Editing a minibinder against an Hsp90 ATPase activator homologue

The target is a Bacteroidota protein containing an Activator of Hsp90 ATPase homologue 1/2-like C-terminal domain. Its binding site combines helical surface with two loop regions, and the binder is a helical protein of 94 residues.

Target sequence: MTIPLNSPVEKVFGALTNDIPLWWTEMFEGISNKQGESFTIHFGESVFKQFRVQELEPNTKAVWYVEDSLLDIPSLENKKEWIGTTIIWEIIKKNNDTELQLTHMGLQPDVECYQICSDGWRQFTASLKSYVETGVGTPYLNSHEATTEITQ

Starting binder: DLEEIKRRIRRVRSEMRSVRRQRQRAALLIRVYSEEYAEAKSDKNSDSDEIEALAQIIELLARLAEGKRRQYLRLLRQLQELKEERRELRRRQQ

A model of the two together, with the target as the first chain:
Amino acid sequence: MTIPLNSPVEKVFGALTNDIPLWWTEMFEGISNKQGESFTIHFGESVFKQFRVQELEPNTKAVWYVEDSLLDIPSLENKKEWIGTTIIWEIIKKNNDTELQLTHMGLQPDVECYQICSDGWRQFTASLKSYVETGVGTPYLNSHEATTEITQ
Amino acid sequence: DLEEIKRRIRRVRSEMRSVRRQRQRAALLIRVYSEEYAEAKSDKNSDSDEIEALAQIIELLARLAEGKRRQYLRLLRQLQELKEERRELRRRQQ
């Protein structure tokens, strides 16, 4: 997946390493800006994903290894398909703008959650784009009152 | 003590809603004035005082937006801490 961003690479890297609550989900804990550290995100009480920051190259690359995951969604029989997969962000400078490439290694079209996860990536990469271009994203909110939000 | 934490959670959420609206409005205004700035810069008959005024407005809005972004992150940390404290109290009361 390739995403053109009207934002400099420094902002994009900062969003992936420091600002996850502002574009992905407010239910965030841990450390996402140091290689070897781990962070966890939640979408309510039934979905979580824990990542190790496997590689960080300033303004050019971020690699997240999925250490643990639960997608407790009624339509899924296998609720743990993200475990052992790898998320690769490649940040390519285009003049004053950015081309962002997302690769989710191990998430293939024949995986049970593929459609749900692909829709989630579509939604939250659009949120990331809005965040780095305008300063405002559309993350999953850390609020009991935000019950209509999409789960990834 | 549990009721006190619940009241604090409601207060923080109310503040977060207000700050979120302010961030959205600042982002909208920055976009509007940036479009006007770009039009003025490309117009060879444009007034240099107008261009400078637009730049100053955009700069002030950008500073406001950054302050609200930091405020929102502080409120979010407070909310997470309160929710953890509430979870602990509920566990101990069972």

The target's site includes the stretch from Asn18 to Leu22, the loop from Glu26 to Glu29, and a later segment from Tyr131 to Glu145. All the complexes here are computer models, so structures and binding outcomes alike are predictions, not measurements. Each candidate is a set of one or more binder edits made to the incumbent, the best design so far.

Once p.Arg77His is in the sequence, affinity is predicted to be about the same. Neither side chain holds a steady target contact from this spot on helix 2. Binder Lys83 and Arg86 gain salt bridges to target Glu145 and Glu149, without evident benefit, and the starting design remains the incumbent.

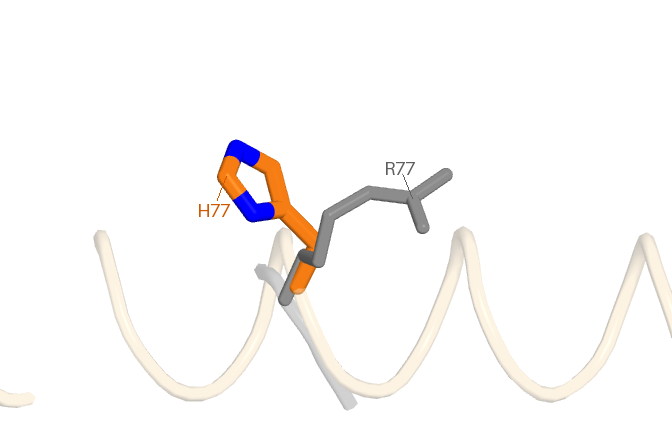
The p.Arg77His edit has no target residue near enough to draw; close-ups show the old side chain in gray, the new in orange and target residues in blue. These views use one predicted model apiece and draw its polar contacts as dashes; the text follows the consensus of the predictions, so the two can differ.

The edit p.Arg17Ala renders the binder neither more nor less potent in the model. This helix 1 arginine only grazes target Glu145, so alanine probably has little to lose. The edit is set aside.

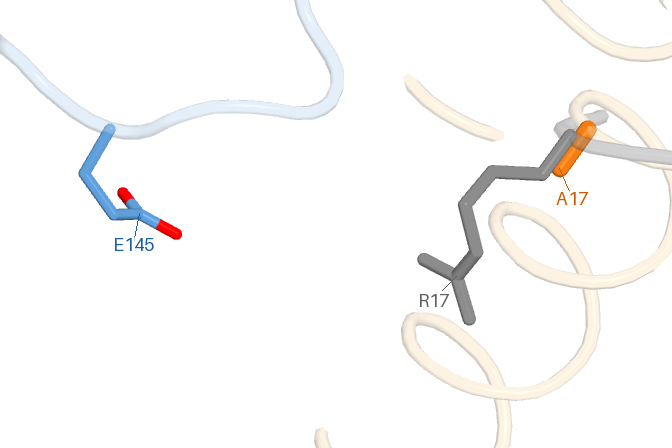
The p.Arg17Ala edit with target Glu145.

The predicted verdict on p.Leu76Val is improved binding. On helix 2, leucine lies against target Glu26 and Asn142, whereas valine meets Pro21. The proline ring plausibly suits a compact hydrocarbon better than those polar partners do. Binder Gln80 also gives up its hydrogen bond to the target's Glu26 backbone and settles against Glu29. This becomes the incumbent.

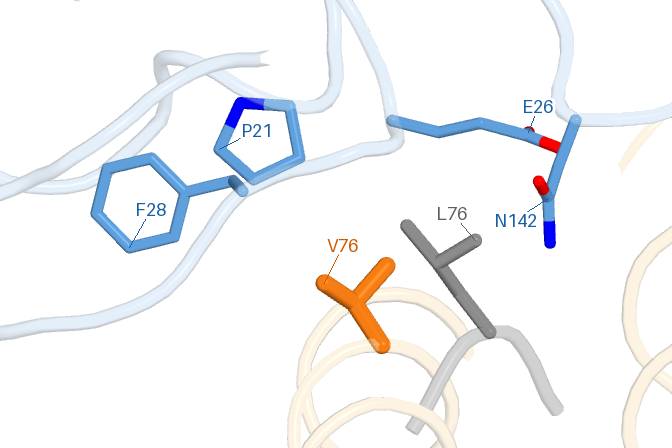
The p.Leu76Val edit with target Pro21, Glu26, Phe28 and Asn142.

With p.Gln80Ser in place, the target is expected to be engaged better than by the incumbent. One turn further along helix 2, glutamine rests against target Glu29, and serine hydrogen-bonds to it instead. Either that bond or the reduced bulk beside the loop could account for the gain. Ser80 is carried forward.

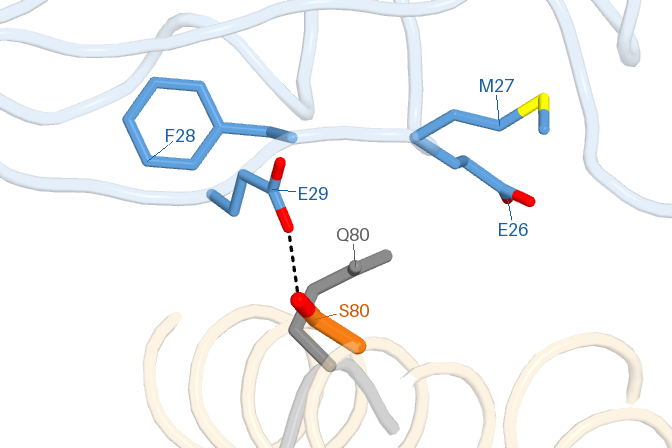
The p.Gln80Ser edit with the target loop from Glu26 to Glu29.

For p.Ser46Glu, the model shows essentially no change from the incumbent. The position is in a binder loop, and neither residue has a lasting target contact. Binder Tyr72 loses its packing against target Glu26 at no apparent cost. Ser46 stays.

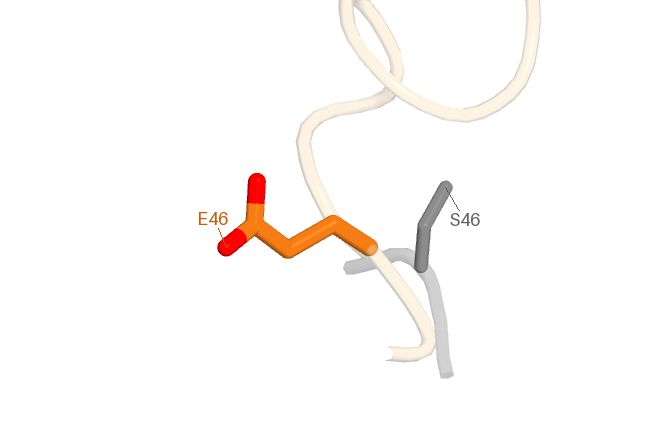
The p.Ser46Glu edit, with no target residue close enough to draw.

Once p.Leu73Phe is introduced, predicted affinity is far lower. The helix 2 leucine nestles against target Pro21 and Leu22, while phenylalanine keeps Pro21 but exchanges Leu22 for Asn18 and Asp19. The ring seems to fit the nonpolar patch poorly and ends up among polar groups. New hydrogen bonds from binder Arg13 to target Asn142 and His144 do not compensate, and Leu73 is retained.

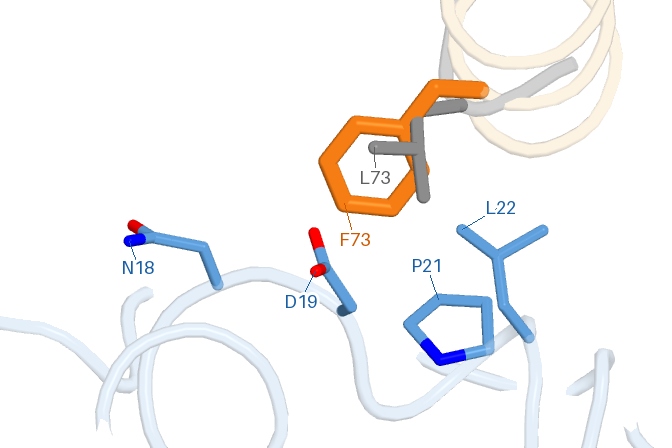
The p.Leu73Phe edit with target Asn18, Asp19, Pro21 and Leu22.

Together, p.Arg13Ile, p.Ser14Ala, p.Gln24Ile and p.Glu59Arg render the binder more potent in the prediction. On helix 1, Ile13 sits against target Asn142 and Ile24 against target Val136, where the old side chains made only glancing contact. Position 14 on that helix and position 59 on helix 2 stay out of steady contact. Binder Arg20 swaps a salt bridge with target Glu26 for a hydrogen bond to the Gly137 backbone, and binder Leu79 leaves target Asn142. Closer packing is a reasonable explanation, but no single edit can take the credit. All four enter the incumbent.

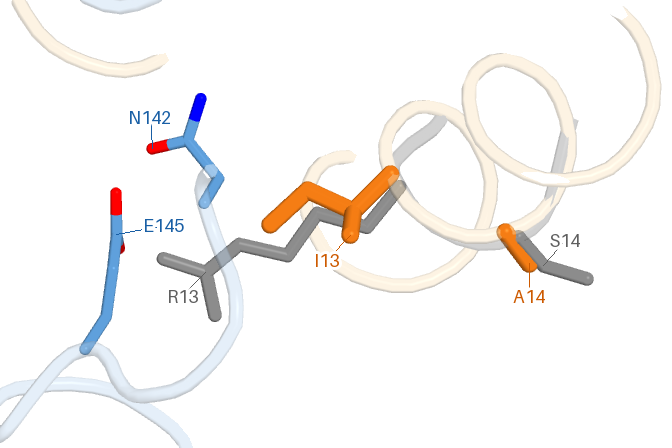
The p.Arg13Ile and p.Ser14Ala edits with target Asn142 and Glu145.

The computed verdict on p.Arg20Ser, p.Ala27Val, p.Arg86Tyr and p.Arg90Ser is greatly reduced binding. On helix 1, Ser20 loses arginine's hydrogen bond to target Gly137 and its packing against Leu141. Val27, like alanine, only skims the target around Thr134 and Val136. On helix 2, Tyr86 forfeits a salt bridge to target Glu145, while position 90 has no steady partner either way. The lost arginine contacts are likely culprits, though the edits cannot be separated. None is kept.

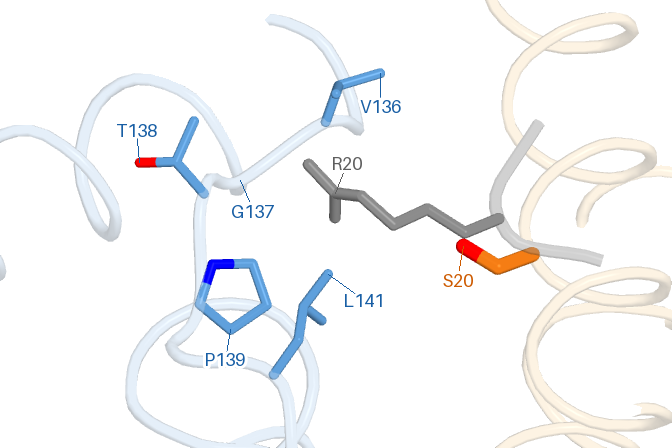
The p.Arg20Ser edit with target Val136 through Pro139 and Leu141.

With p.Arg69Trp in place, the target is predicted to be engaged far worse than by the incumbent. This helix 2 arginine forms a salt bridge with target Asp19 and lies along Leu22, using both its charged tip and its aliphatic stem. Tryptophan is neutral and rigid, which may explain why the variant cannot be placed reliably on the target. Arg69 stays.

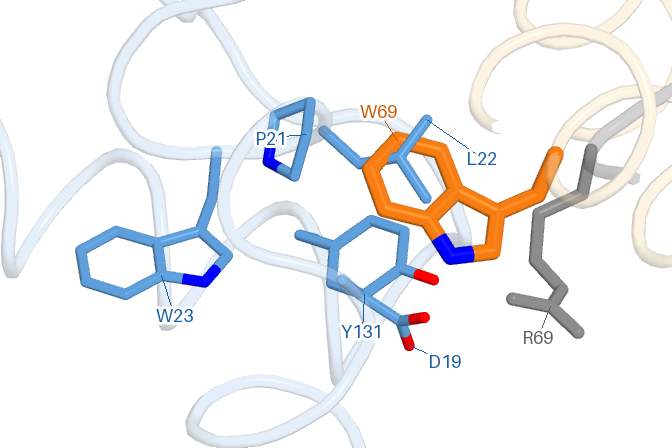
The p.Arg69Trp edit overlaid on the incumbent's pose, with target Asp19, Pro21, Leu22, Trp23 and Tyr131.

The combination of p.Arg17Tyr, p.Arg23Lys, p.Arg86His and p.Arg90Phe is a large predicted regression from the incumbent. It replaces the binder's Arg23, which hydrogen-bonds from helix 1 to the target's Gly135 backbone, and Arg86, which pairs with target Glu145. The other replaced arginines have little or no contact. No trustworthy pose emerges, so the new contacts are unknown and blame cannot be assigned. The set is dropped.

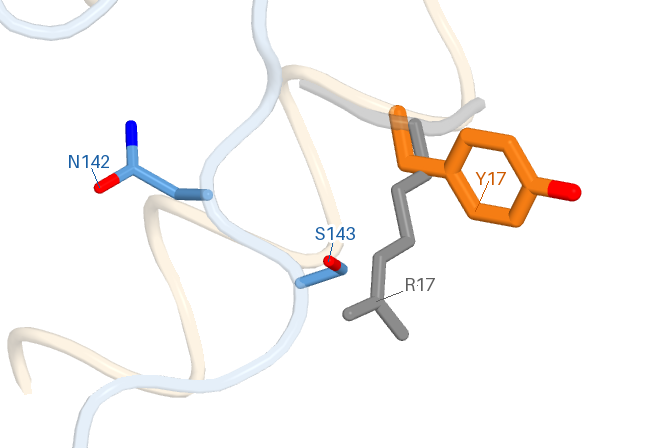
The p.Arg17Tyr edit overlaid on the incumbent's pose, with target Asn142 and Ser143.

Once p.Ser80Ala is in the sequence, affinity is expected to be roughly unchanged. In the current incumbent, serine only brushes target Phe28 and Glu29, and alanine does likewise. The hydroxyl thus looks dispensable here, suggesting that the earlier gain owed more to small size than to the hydrogen bond. Ser80 remains.

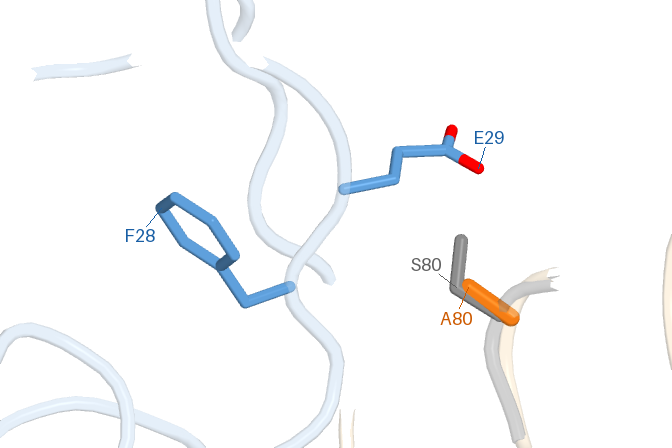
The p.Ser80Ala edit with target Phe28 and Glu29.

The edit p.Arg17Leu leaves modelled potency about where it was. A faint contact with target Asn142 gives way to an equally faint one with Leu141. Since alanine also made little difference, the position appears peripheral. The incumbent stands.

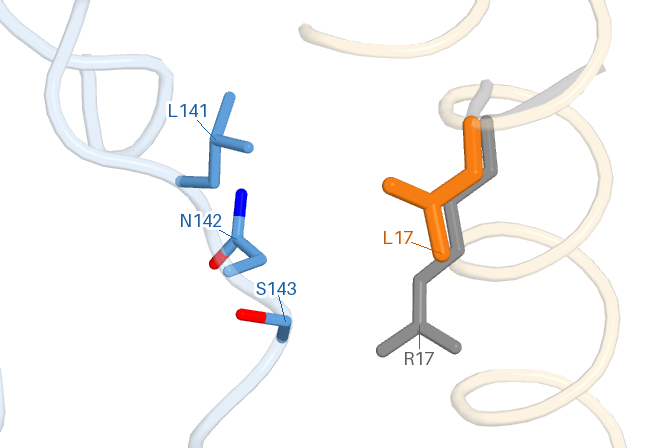
The p.Arg17Leu edit with target Leu141, Asn142 and Ser143.

The predicted verdict on p.Arg77His, now tried on the updated incumbent, is essentially unchanged binding. Again neither side chain finds a stable partner on the target, and the arginine stays.

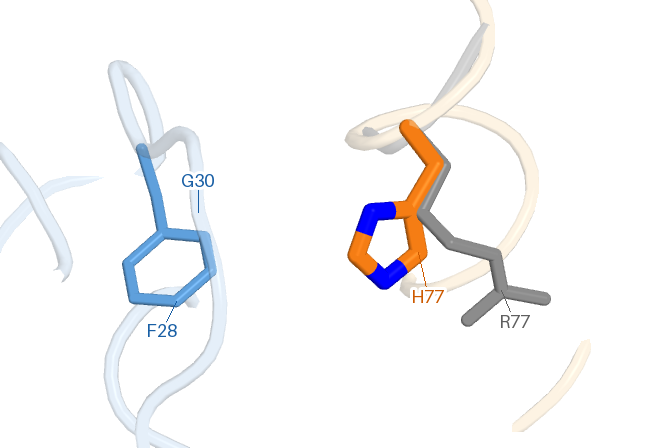
The p.Arg77His edit with target Phe28 and Gly30.

With p.Arg23Trp in place, modelled engagement is far worse than the incumbent's. The edit removes the arginine that hydrogen-bonds to the target's Gly135 backbone, and the resulting pose is too uncertain to interpret. A bulky indole probably cannot reproduce that reach and geometry. The edit is discarded.

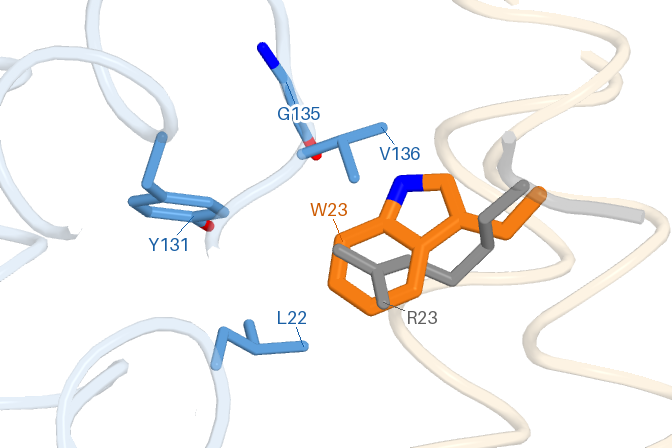
The p.Arg23Trp edit overlaid on the incumbent's pose, with target Leu22, Tyr131, Gly135 and Val136.

For p.Arg23Ala, the prediction is a regression from the incumbent. Alanine loses the bond to target Gly135 and makes only light contact with Val136. Binder Tyr72 gains packing against target Pro21, but not enough to offset this. With both small and large replacements faring worse, arginine's own interaction seems to matter, and tryptophan's bulk may add a further penalty. Arg23 is kept.

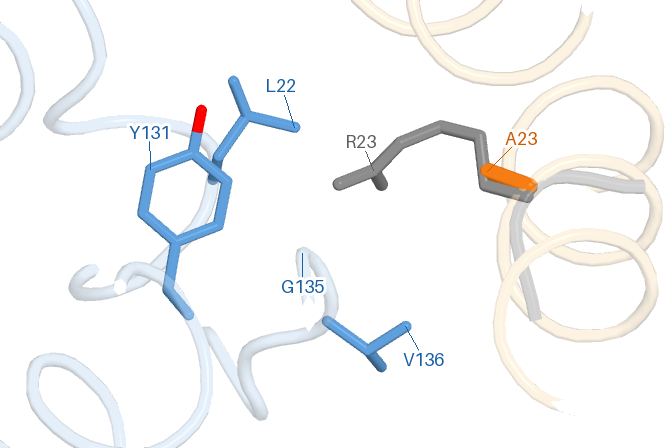
The p.Arg23Ala edit with target Leu22, Tyr131, Gly135 and Val136.

Once p.Arg10Asp, p.Arg69Glu, p.Tyr72Thr and p.Leu73Tyr are all present, predicted affinity is far lower. The binder's Arg10, on helix 1, has no steady contact, but the other replaced residues gather around target Leu22, and Tyr72 also hydrogen-bonds to target Glu26. Glu69 would bring negative charge toward target Asp19, Thr72 would shorten the reach, and Tyr73 would put a ring where phenylalanine fared poorly. These remain inferences, as the model settles on no dependable arrangement. The incumbent is unchanged.

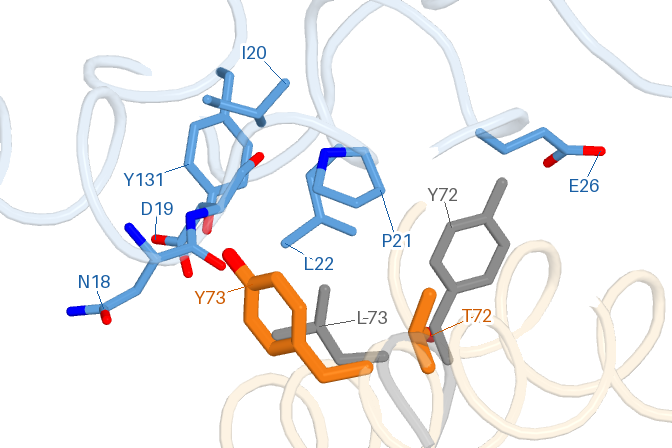
The p.Leu73Tyr and p.Tyr72Thr edits overlaid on the incumbent's pose, with target Asn18 through Leu22, Glu26 and Tyr131.

The edit p.Ala27Gly renders the binder less potent in the model. Alanine's slight contact with target Thr134 and Val136 disappears, while binder Tyr72 picks up target Pro21. So small a loss hardly explains the result, and glycine's tendency to loosen helices may contribute. Ala27 stays.

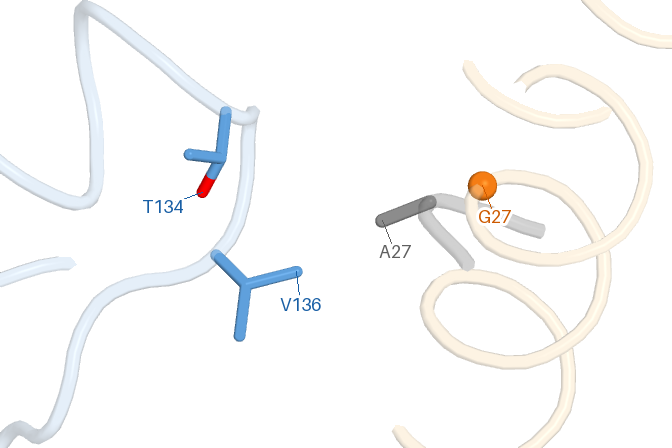
The p.Ala27Gly edit with target Thr134 and Val136.

The best design overall carries p.Leu76Val, p.Gln80Ser, p.Arg13Ile, p.Ser14Ala, p.Gln24Ile and p.Glu59Arg. It is predicted to bind far better than the starting design, with a confidently modelled interface.

Final binder: DLEEIKRRIRRVIAEMRSVRRQRIRAALLIRVYSEEYAEAKSDKNSDSDEIEALAQIIRLLARLAEGKRRQYLRLVRQLSELKEERRELRRRQQ

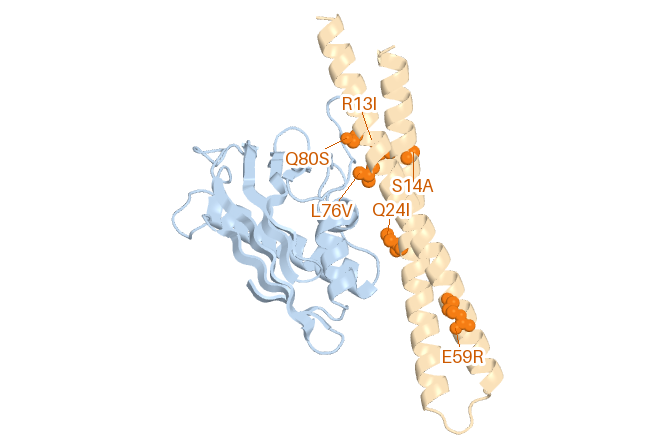
The final complex, with the target in pale blue, the binder in pale orange and side chains that differ from the start as orange spheres.

So what does this target want? On binder helix 2, the predictions favor modest aliphatic side chains, Leu73 and Val76, over the target's Pro21 and Leu22 patch. They favor Arg69 to pair with target Asp19, and serine or alanine at binder position 80. Binder Tyr72 contacts target Leu22 and Glu26, while binder Lys83, Arg86 and Arg87 supply positive charge for target Glu145 and Glu29, though none of these was tested alone.

On helix 1, the predictions favor Arg23 reaching the target's Gly135 backbone, and alanine over glycine at 27. Binder Arg20 at target Gly137, Ile13 at Asn142 and Ile24 at Val136 have support only from combined edits, and binder Met16, against target Glu26, is untested. Binder positions 17, 46 and 77 tolerate the single edits tried. The models argue against aromatic rings at binder positions 23, 69 and 73, and against removing the arginines that reach the target's backbone and acidic side chains.